# Recognition of a phasin domain by a helical minibinder

The target was a phasin domain-containing protein from Erythrobacter.

Target sequence: MTVIQQRPGSLSPRPDRAPQSSLGQRWSALHGKVAQIAQMADLSPEPLDQINTRFNNALSRTGALFGNHAHPAVERGVEDMEILVDMGLTALNEVESRGQDPGAPAFALWREVFHAREAILSVMEPTVA

Starting binder: MREELKKLFEKLRKRYKHYKYFDRIIAVVRKSGGKATDEVLKELDEILFSDDDDDDDFNSEYAKHLLRGLLIILRLQLKKN

The two are predicted to dock like this:
Amino acid sequence: MTVIQQRPGSLSPRPDRAPQSSLGQRWSALHGKVAQIAQMADLSPEPLDQINTRFNNALSRTGALFGNHAHPAVERGVEDMEILVDMGLTALNEVESRGQDPGAPAFALWREVFHAREAILSVMEPTVA
Amino acid sequence: MREELKKLFEKLRKRYKHYKYFDRIIAVVRKSGGKATDEVLKELDEILFSDDDDDDDFNSEYAKHLLRGLLIILRLQLKKN
């Protein structure tokens, strides 16, 4: 018997799944929402598997460097994108609910999110100097 | 929504404080008394969209794109009136 790890399950059966998502899961959920914006902009479907695989590979490389912790700047960036995209979808859905075409503002927003995504990936993938 | 936009703006300001255009954006908002008139929106467009040089680091580039997104959403909010 050692150290603390031997609780018989659960004096504290905390639902750690709901309030804590891995950064990869957050990135995936984020890009499901970005795909909705792209659909409103009438863009071709985004290659979500490729987008998510690229991020998860980059996480594995940085995790090895930082002891399996996400880089704080990346986590903060993902958080800020989540907030922007949620507000964007809300605003775009309101445009549709008024019978208006959201296509142009959806494309404009998608473009800025695309560049923000590439900036985060560039920080994680310093293969291009 | 307007309050949520303000909250994200202030968060970005704290996180990316070296982005050089924050002071200009705040000056435009103060000059207008906080009202989002067409003149304010045009001035914000000129700050955020007129210069595509990006010799800045990641923090400045990332902040620029998020702030551009905020302005797009703000315009959507104002058009529903």
């Amino acid at each position: 018997m050692t150290v603390i790890q031997q609780r018989p399950g659960s004096l504290s059966p905390r639902p750690d799944r709901a309030p804590q998502s891995s950064l990869g899961q957050r990135w995936s959920a984020l890009h499901g929402k970005v795909a909705q914006i792209a659909q409103m902009a009438d863009l071709s479907p985004e290659p979500l598997d490729q987008i998510n695989t690229r991020f998860n590979n980059a996480l594995s490389r940085t995790g090895a460097l930082f002891g399996n912790h996400a880089h704080p700047a990346v986590e903060r960036g993902v958080e800020d994108m989540e907030i922007l995209v949620d507000m964007g979808l809300t605003a775009l859905n309101e445009v549709e609910s008024r019978g208006q075409d959201p296509g142009a503002p959806a494309f404009a927003l998608w473009r800025e999110v695309f560049h923000a995504r590439e900036a985060i990936l560039s920080v994680m993938e310093p293969t291009v100097a | 929504m307007r309050e949520e936009l303000k909250k994200l703006f202030e968060k970005l300001r704290k996180r990316y404080k070296h982005y050089k255009y924050f002071d200009r954006i705040i000056a435009v908002v103060r000059k207008s008394g906080g009202k989002a008139t067409d003149e304010v929106l045009k001035e914000l467009d000129e700050i955020l969209f007129s210069d595509d040089d990006d010799d800045d680091d990641f923090n400045s580039e990332y902040a620029k794109h998020l702030l551009r997104g905020l302005l797009i959403i703000l315009r959507l909010q104002l058009k529903k009136n």

Structures and outcomes alike were computed rather than measured, with each effect drawn from a comparison of predicted interfaces.

## Helix 1 and the target's acidic patch

The first design, Glu4→Asp/Arg15→Ala in binder helix 1, was predicted to diminish binding relative to the starting baseline. Arg15 had formed salt bridges with the target's Glu79 and Asp80 and a hydrogen bond to the backbone of its Arg76. Alanine, short and uncharged, kept none of these. Position 4 only grazed target Met87 before and after, so the missing arginine was the likelier cause.

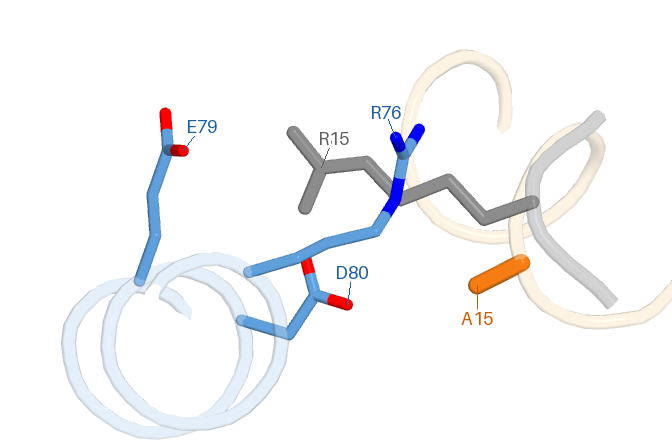
Arg15→Ala beside target Arg76, Glu79 and Asp80, with the old side chain in gray, the new one in orange and target residues in blue. Each close-up shows one of several predicted models, with close polar atoms joined by dashes; a bond that most other predictions lack is treated as absent in the text.

With Leu5→Pro/Arg15→Gln, predicted binding was far weaker. Glutamine still lay against target Arg76 but lacked the salt bridges and the hydrogen bond. Pro5 kept the contact with target Met87, although proline, having no backbone NH, may have distorted helix 1. Either swap could have contributed.

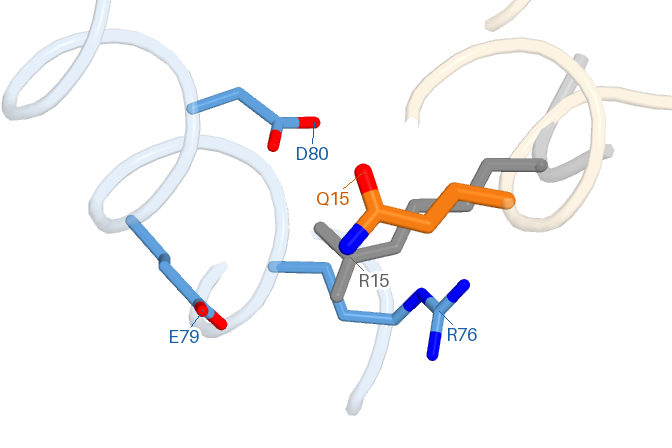
Arg15→Gln near target Arg76, Glu79 and Asp80.

Lys11→Arg/Arg15→Tyr/Arg68→Tyr/Leu70→Phe was strongly disfavored by the calculation. Arg11 paired with both Glu79 and Asp80 of the target, where lysine had reached only Glu79, but Tyr15 gave up its bridges to that pair. In helix 4, Tyr68 lost the bridge to target Glu112, and Phe70 scarcely met target Leu84. Aromatic rings seemed poor substitutes for positive charges facing acids.

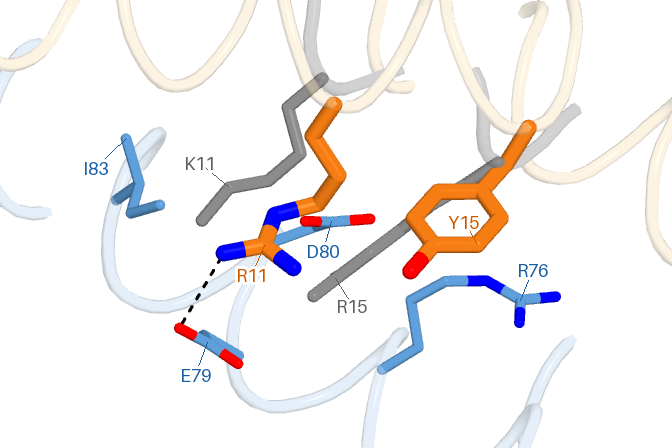
Lys11→Arg/Arg15→Tyr with target Arg76, Glu79, Asp80 and Ile83.

Leu8→Phe/Lys11→Arg was predicted to boost binding and became the new baseline. Phe8 retained leucine's contacts with target Ile83, Leu84 and Met87 and extended to Asp80. Arg11 bridged both target acids and rested on Ile83. A broader ring plausibly covered the nonpolar patch better, while arginine's forked tip suited two adjacent carboxylates, but their shares of the gain were not separated.

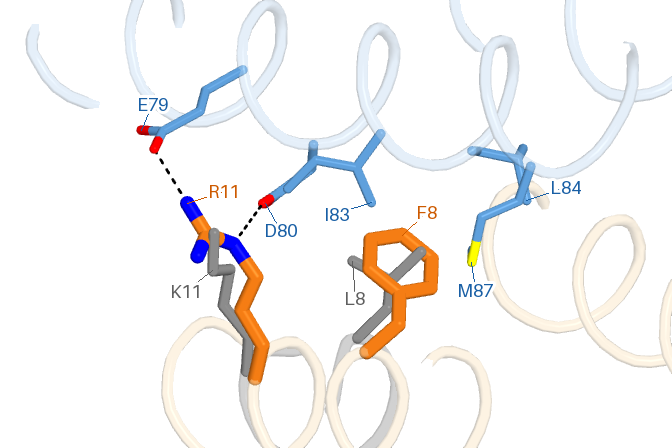
Leu8→Phe/Lys11→Arg against target Glu79, Asp80, Ile83, Leu84 and Met87.

## The two ends of helix 4

Phe58→Pro/Tyr62→Phe, at the start of helix 4, left predicted binding about the same and was not kept. Phe58 had covered target Ala119, Ile120 and Val123, whereas proline touched Ser122 and Val123. Without a hydroxyl, Phe62 lost the hydrogen bond to the backbone of target Gly77, but it added contacts with Asp80 and Ala119. Gains and losses may have cancelled.

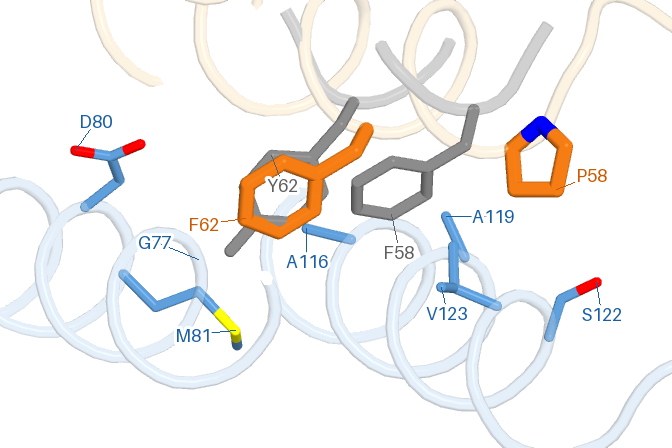
Phe58→Pro/Tyr62→Phe among target residues including Gly77, Asp80, Ala119 and Val123.

The modelled interface improved with Phe49→Tyr/Asp51→Pro/Phe58→Pro/Gln77→Glu, and all four swaps entered the baseline. Their own contacts did not explain why. Position 49 in helix 3 still only skimmed target Glu112, and loop position 51 made no lasting contact. Pro58 kept only target Val123, while Glu77 brought a like charge near target Glu94. The benefit may have been indirect: binder Tyr62, His65 and Leu66 gained packing, although Arg15 lost its hydrogen bond and its bridge to target Glu79.

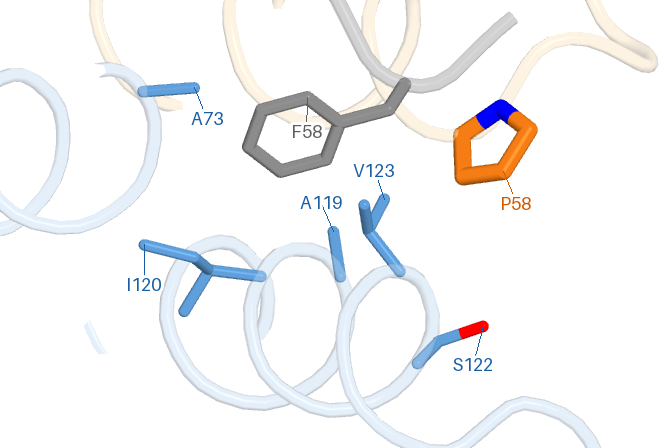
Phe58→Pro with target Ala73, Ala119, Ile120, Ser122 and Val123.

The calculation was indifferent to Tyr16→Phe/Lys80→Ser, so the baseline stood. Neither ring at position 16 engaged the target steadily. At the far end of helix 4, serine gave up lysine's salt bridge to target Glu94 and most of its contact with Arg98, suggesting that this peripheral ion pair was worth little.

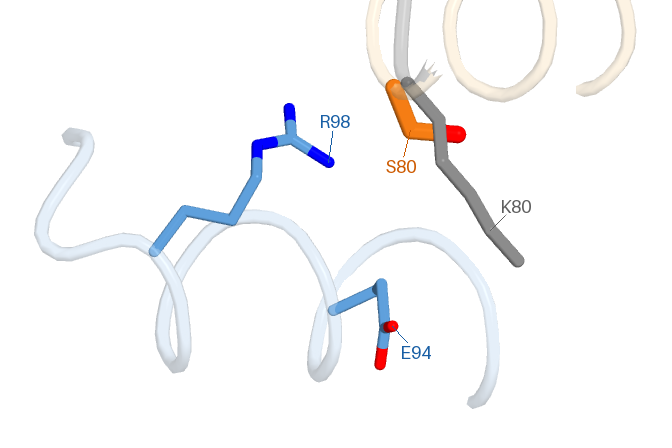
Lys80→Ser beside target Glu94 and Arg98.

Glu61→Arg/Tyr62→Leu was expected to enhance affinity and was carried forward. Leucine kept the contacts with target Ala116 and Ile120 but shed tyrosine's others, including the hydrogen bond to Gly77. Meanwhile binder Leu66 gained target Met81 and Leu84, and Pro58 gained target Ser122, as though a smaller side chain had let helix 4 settle. Arg61 only brushed target Ala119 and Ser122, but replacing a negative charge with a positive one may also have helped near this acidic surface.

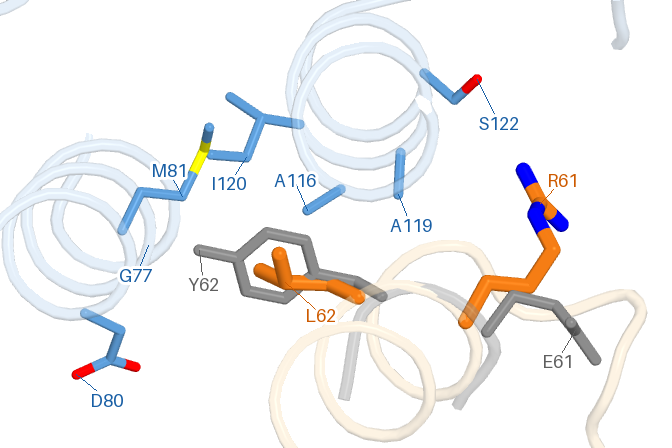
Glu61→Arg/Tyr62→Leu among target residues including Gly77, Met81, Ala116, Ile120 and Ser122.

## The rim and the surface around target Ile120

Glu4→Lys/Asp38→Tyr made no appreciable difference to predicted binding and was set aside. Lys4 lay against target Met87, which glutamate had only grazed, and position 38 in helix 3 stayed clear of the target. The extra contact at the rim brought no evident reward.

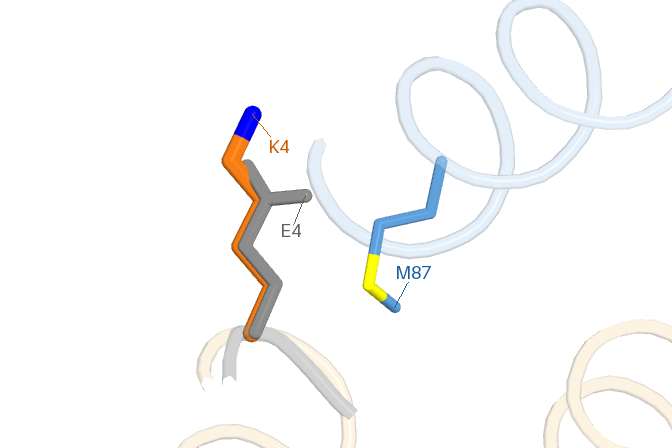
Glu4→Lys next to target Met87.

With Glu10→Arg/Arg11→Tyr/Asp56→Asn/Leu62→Phe, the modelled interface deteriorated sharply. Tyr11 offered a hydrogen bond to target Asp80 in place of salt bridges to both Glu79 and Asp80. Phe62 touched more of the target than leucine had, but binder Leu66 lost target Met81. Positions 10 and 56 made no steady contact. The lost charge at 11 and the restored bulk at 62 were both plausible causes.

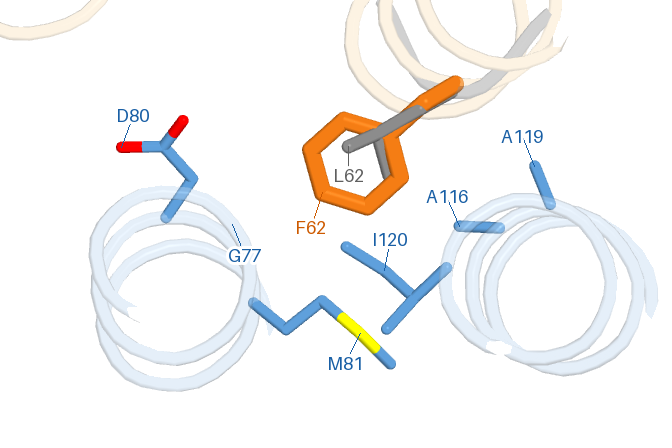
Leu62→Phe with target Gly77, Asp80, Met81, Ala116, Ala119 and Ile120.

Tyr49→Asn/Leu62→Ile was neither favored nor disfavored by the calculation, and the baseline remained. Isoleucine held on to target Ile120 and exchanged Ala116 for Ala119, while Asn49 lost a marginal contact with target Glu112. Either medium-sized aliphatic side chain apparently suited this nonpolar surface.

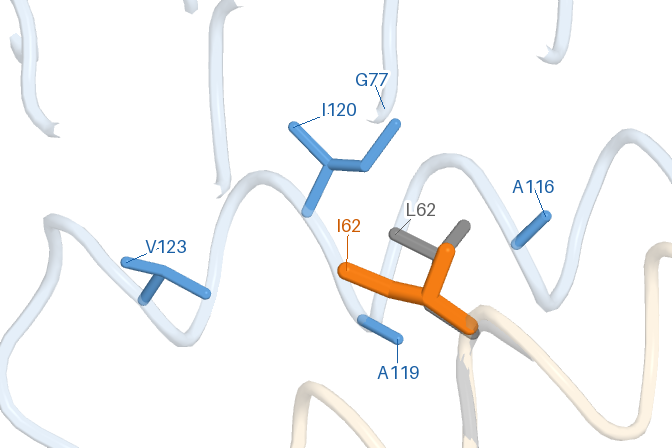
Leu62→Ile near target Gly77, Ala116, Ala119, Ile120 and Val123.

## The binder's termini and target Glu112

Arg2→Ile/Asn81→Gln, at opposite ends of the binder, left expected affinity essentially unchanged and was not adopted. Neither position had a lasting contact with the target before or after, which fitted the lack of response.

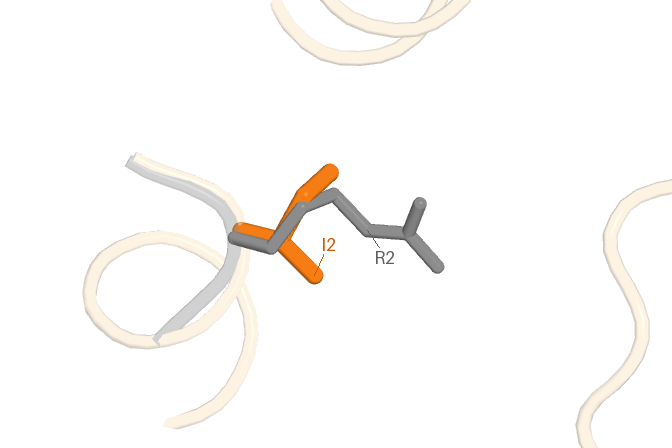
Arg2→Ile, with no target residue close enough to be drawn.

For Tyr16→Asn/Arg68→Lys, predicted binding stayed level and the baseline was retained. Asn16 lost a faint contact with target Asp80. In the middle of helix 4, Lys68 still leaned on target Glu112 but no longer formed the salt bridge. That bridge seemed dispensable, at least while a long, positive side chain remained.

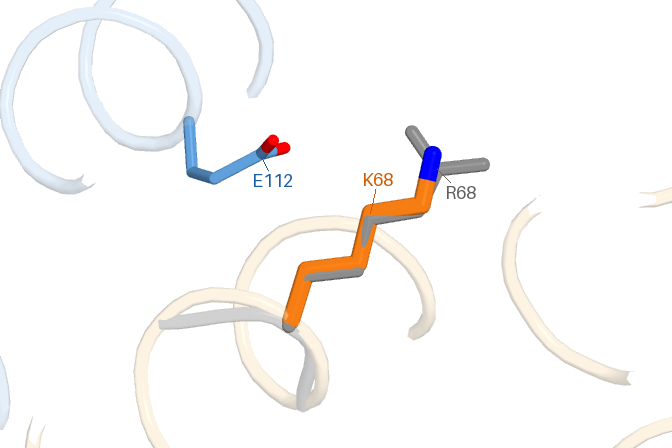
Arg68→Lys beside target Glu112.

Met1→Lys/Glu4→Leu was expected to reduce affinity. The binder's first residue had rested on target Met87 and Thr90, and lysine engaged neither, perhaps because its charged tip preferred water. Leu4 made no more of target Met87 than glutamate had. Binder Arg15 regained its hydrogen bond and its bridge to target Glu79, without offsetting the loss.

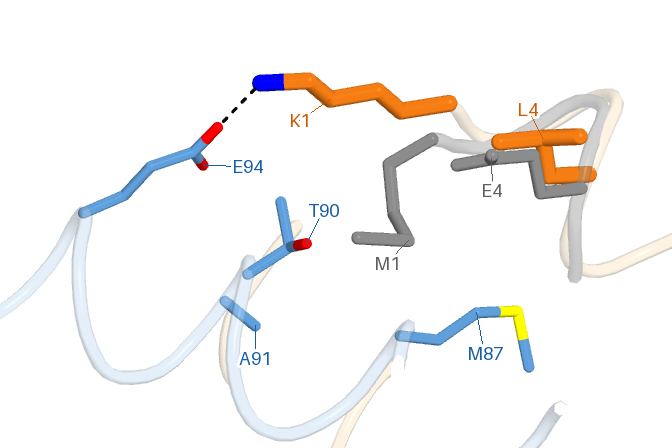
Met1→Lys/Glu4→Leu with target Met87, Thr90, Ala91 and Glu94.

## The target helix from Asp80 to Arg98

The calculation disfavored Phe8→Val/Arg11→Gly/Leu70→Ile/Lys80→Leu. Valine fell short of target Leu84 and Met87, and glycine abandoned all of Arg11's contacts. Position 70 remained marginal. Leu80 traded its salt bridge for packing against target Ala91, Glu94, Val95 and Arg98, and its backbone formed a hydrogen bond to Arg98. The losses in helix 1 probably outweighed anything gained there.

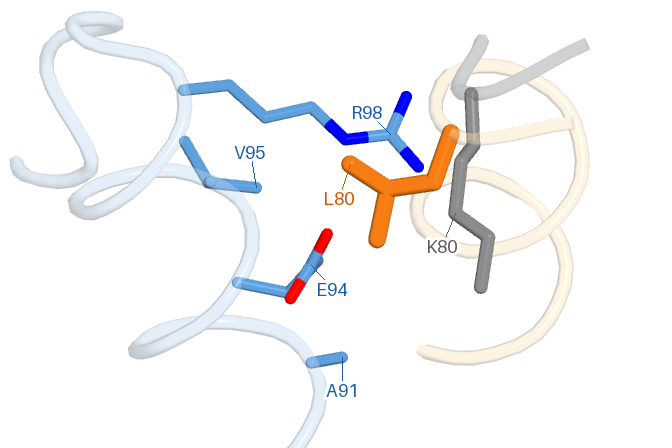
Lys80→Leu against target Ala91, Glu94, Val95 and Arg98.

Met1→Ile/Arg15→Tyr/Leu70→Val/Ile73→Asn was predicted to diminish binding greatly. Ile1 lost hold of target Met87 and Thr90, Tyr15 lacked the bridge to target Asp80, and Val70 remained barely in contact. In helix 4, Asn73 formed a hydrogen bond to the backbone of target Gly88 but lost Leu84, leaving a polar amide in largely nonpolar surroundings. With several likely penalties, no single swap could be blamed.

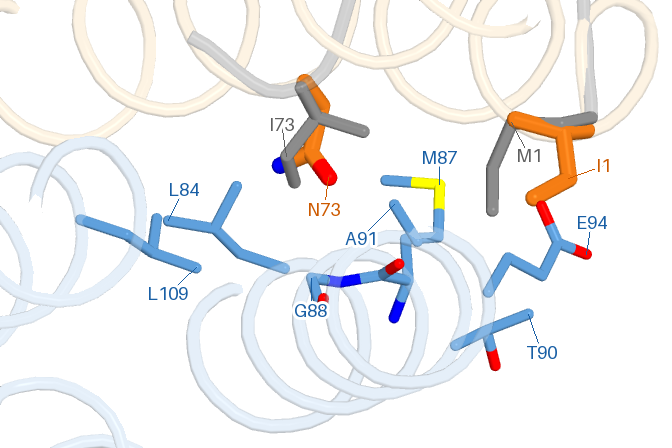
Met1→Ile/Ile73→Asn among target residues including Leu84, Met87, Gly88 and Thr90.

The modelled interface held steady with Val40→Thr/Ile73→Val, which was not retained. Position 40 in helix 3 made no steady contact. Val73 kept target Met87 while letting go of Leu84 and Gly88, so the site appeared to tolerate a smaller side chain that was still hydrophobic.

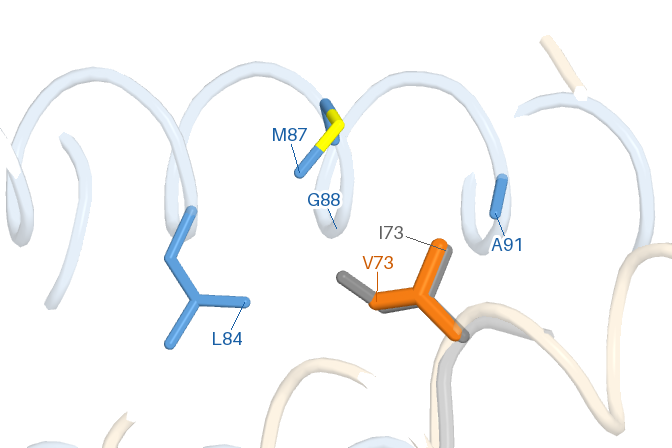
Ile73→Val near target Leu84, Met87, Gly88 and Ala91.

Leu5→Ile/Tyr49→Asn/Ile73→Val/Lys80→Ala roughly matched the baseline in predicted binding without replacing it. Ile5 drew back from target Met87, Asn49 had no partner, Val73 again touched only target Met87, and Ala80 lost the bridge to target Glu94. That these contacts could thin out together suggested some slack at each position.

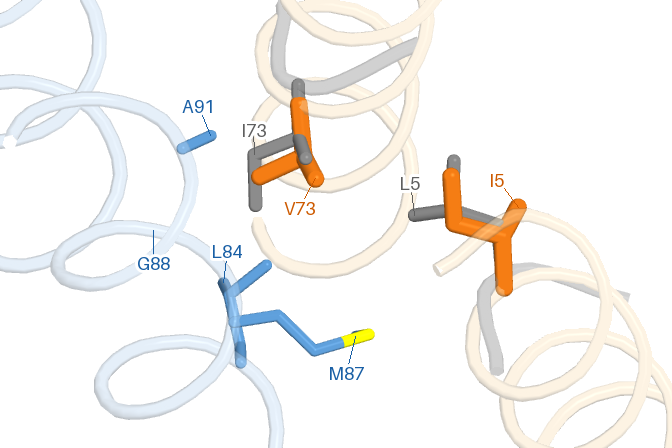
Leu5→Ile/Ile73→Val with target Leu84, Met87, Gly88 and Ala91.

After Phe8→Leu/Tyr16→Leu, predicted binding was much weaker. The contacts did not readily explain so large a drop. Leu8 touched the same target residues as phenylalanine, and Leu16 lost only a glancing contact with target Asp80. Binder Arg68 lost its bridge to target Glu112, but that bridge had seemed dispensable before. Since position 16 had accepted phenylalanine and asparagine, a poorer fit at position 8 was the likelier, though unproven, cause.

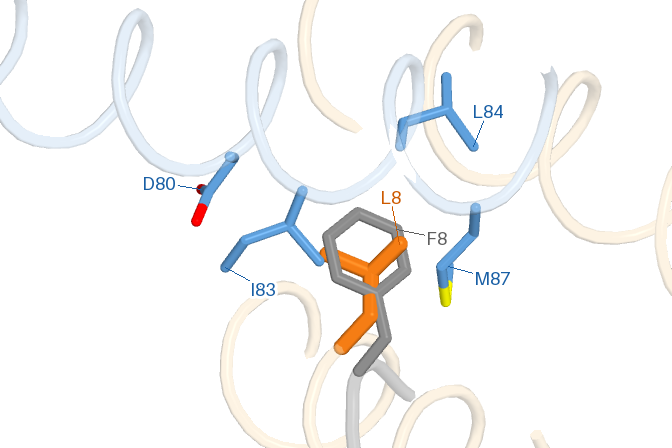
Phe8→Leu against target Asp80, Ile83, Leu84 and Met87.

## The interface as a whole

The best design combined Leu8→Phe/Lys11→Arg, Phe49→Tyr/Asp51→Pro/Phe58→Pro/Gln77→Glu and Glu61→Arg/Tyr62→Leu. Its predicted binding was far stronger than that of the starting binder, and its interface was modelled with confidence.

Final binder: MREELKKFFERLRKRYKHYKYFDRIIAVVRKSGGKATDEVLKELDEILYSPDDDDDDPNSRLAKHLLRGLLIILRLELKKN

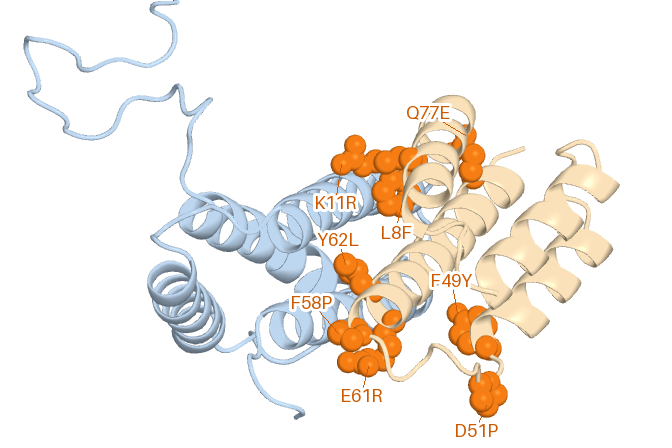
The whole final complex, with the target in pale blue, the binder in pale orange and side chains that differ from the start as orange spheres.

In binder helix 1, the predictions favored positive charge beside hydrophobic packing. Arginines at 11 and 15 faced the target's Glu79 and Asp80, phenylalanine at 8 covered its Ile83, Leu84 and Met87, and methionine at 1 lay on its Met87 and Thr90. Every design that removed one of these four residues was disfavored, although each also carried other swaps.

In helix 4, the predictions favored a mainly aliphatic face, with leucine or isoleucine at 62 against target Ile120 and isoleucine or valine at 73 against target Met87. Binder His65, Leu66, Ile72 and Leu76 completed that face but were never varied. Position 68 accepted arginine or lysine opposite target Glu112, and position 80 tolerated the loss of its salt bridge.

The calculations argued against neutral residues at 11 or 15 and smaller ones at 8. More tentatively, they argued against proline within helix 1, an aromatic ring at 62 and a polar side chain at 73. Adding contacts did not reliably strengthen predicted binding, which appeared to depend more on matching the target's acids with arginines and its nonpolar patches with side chains of suitable size.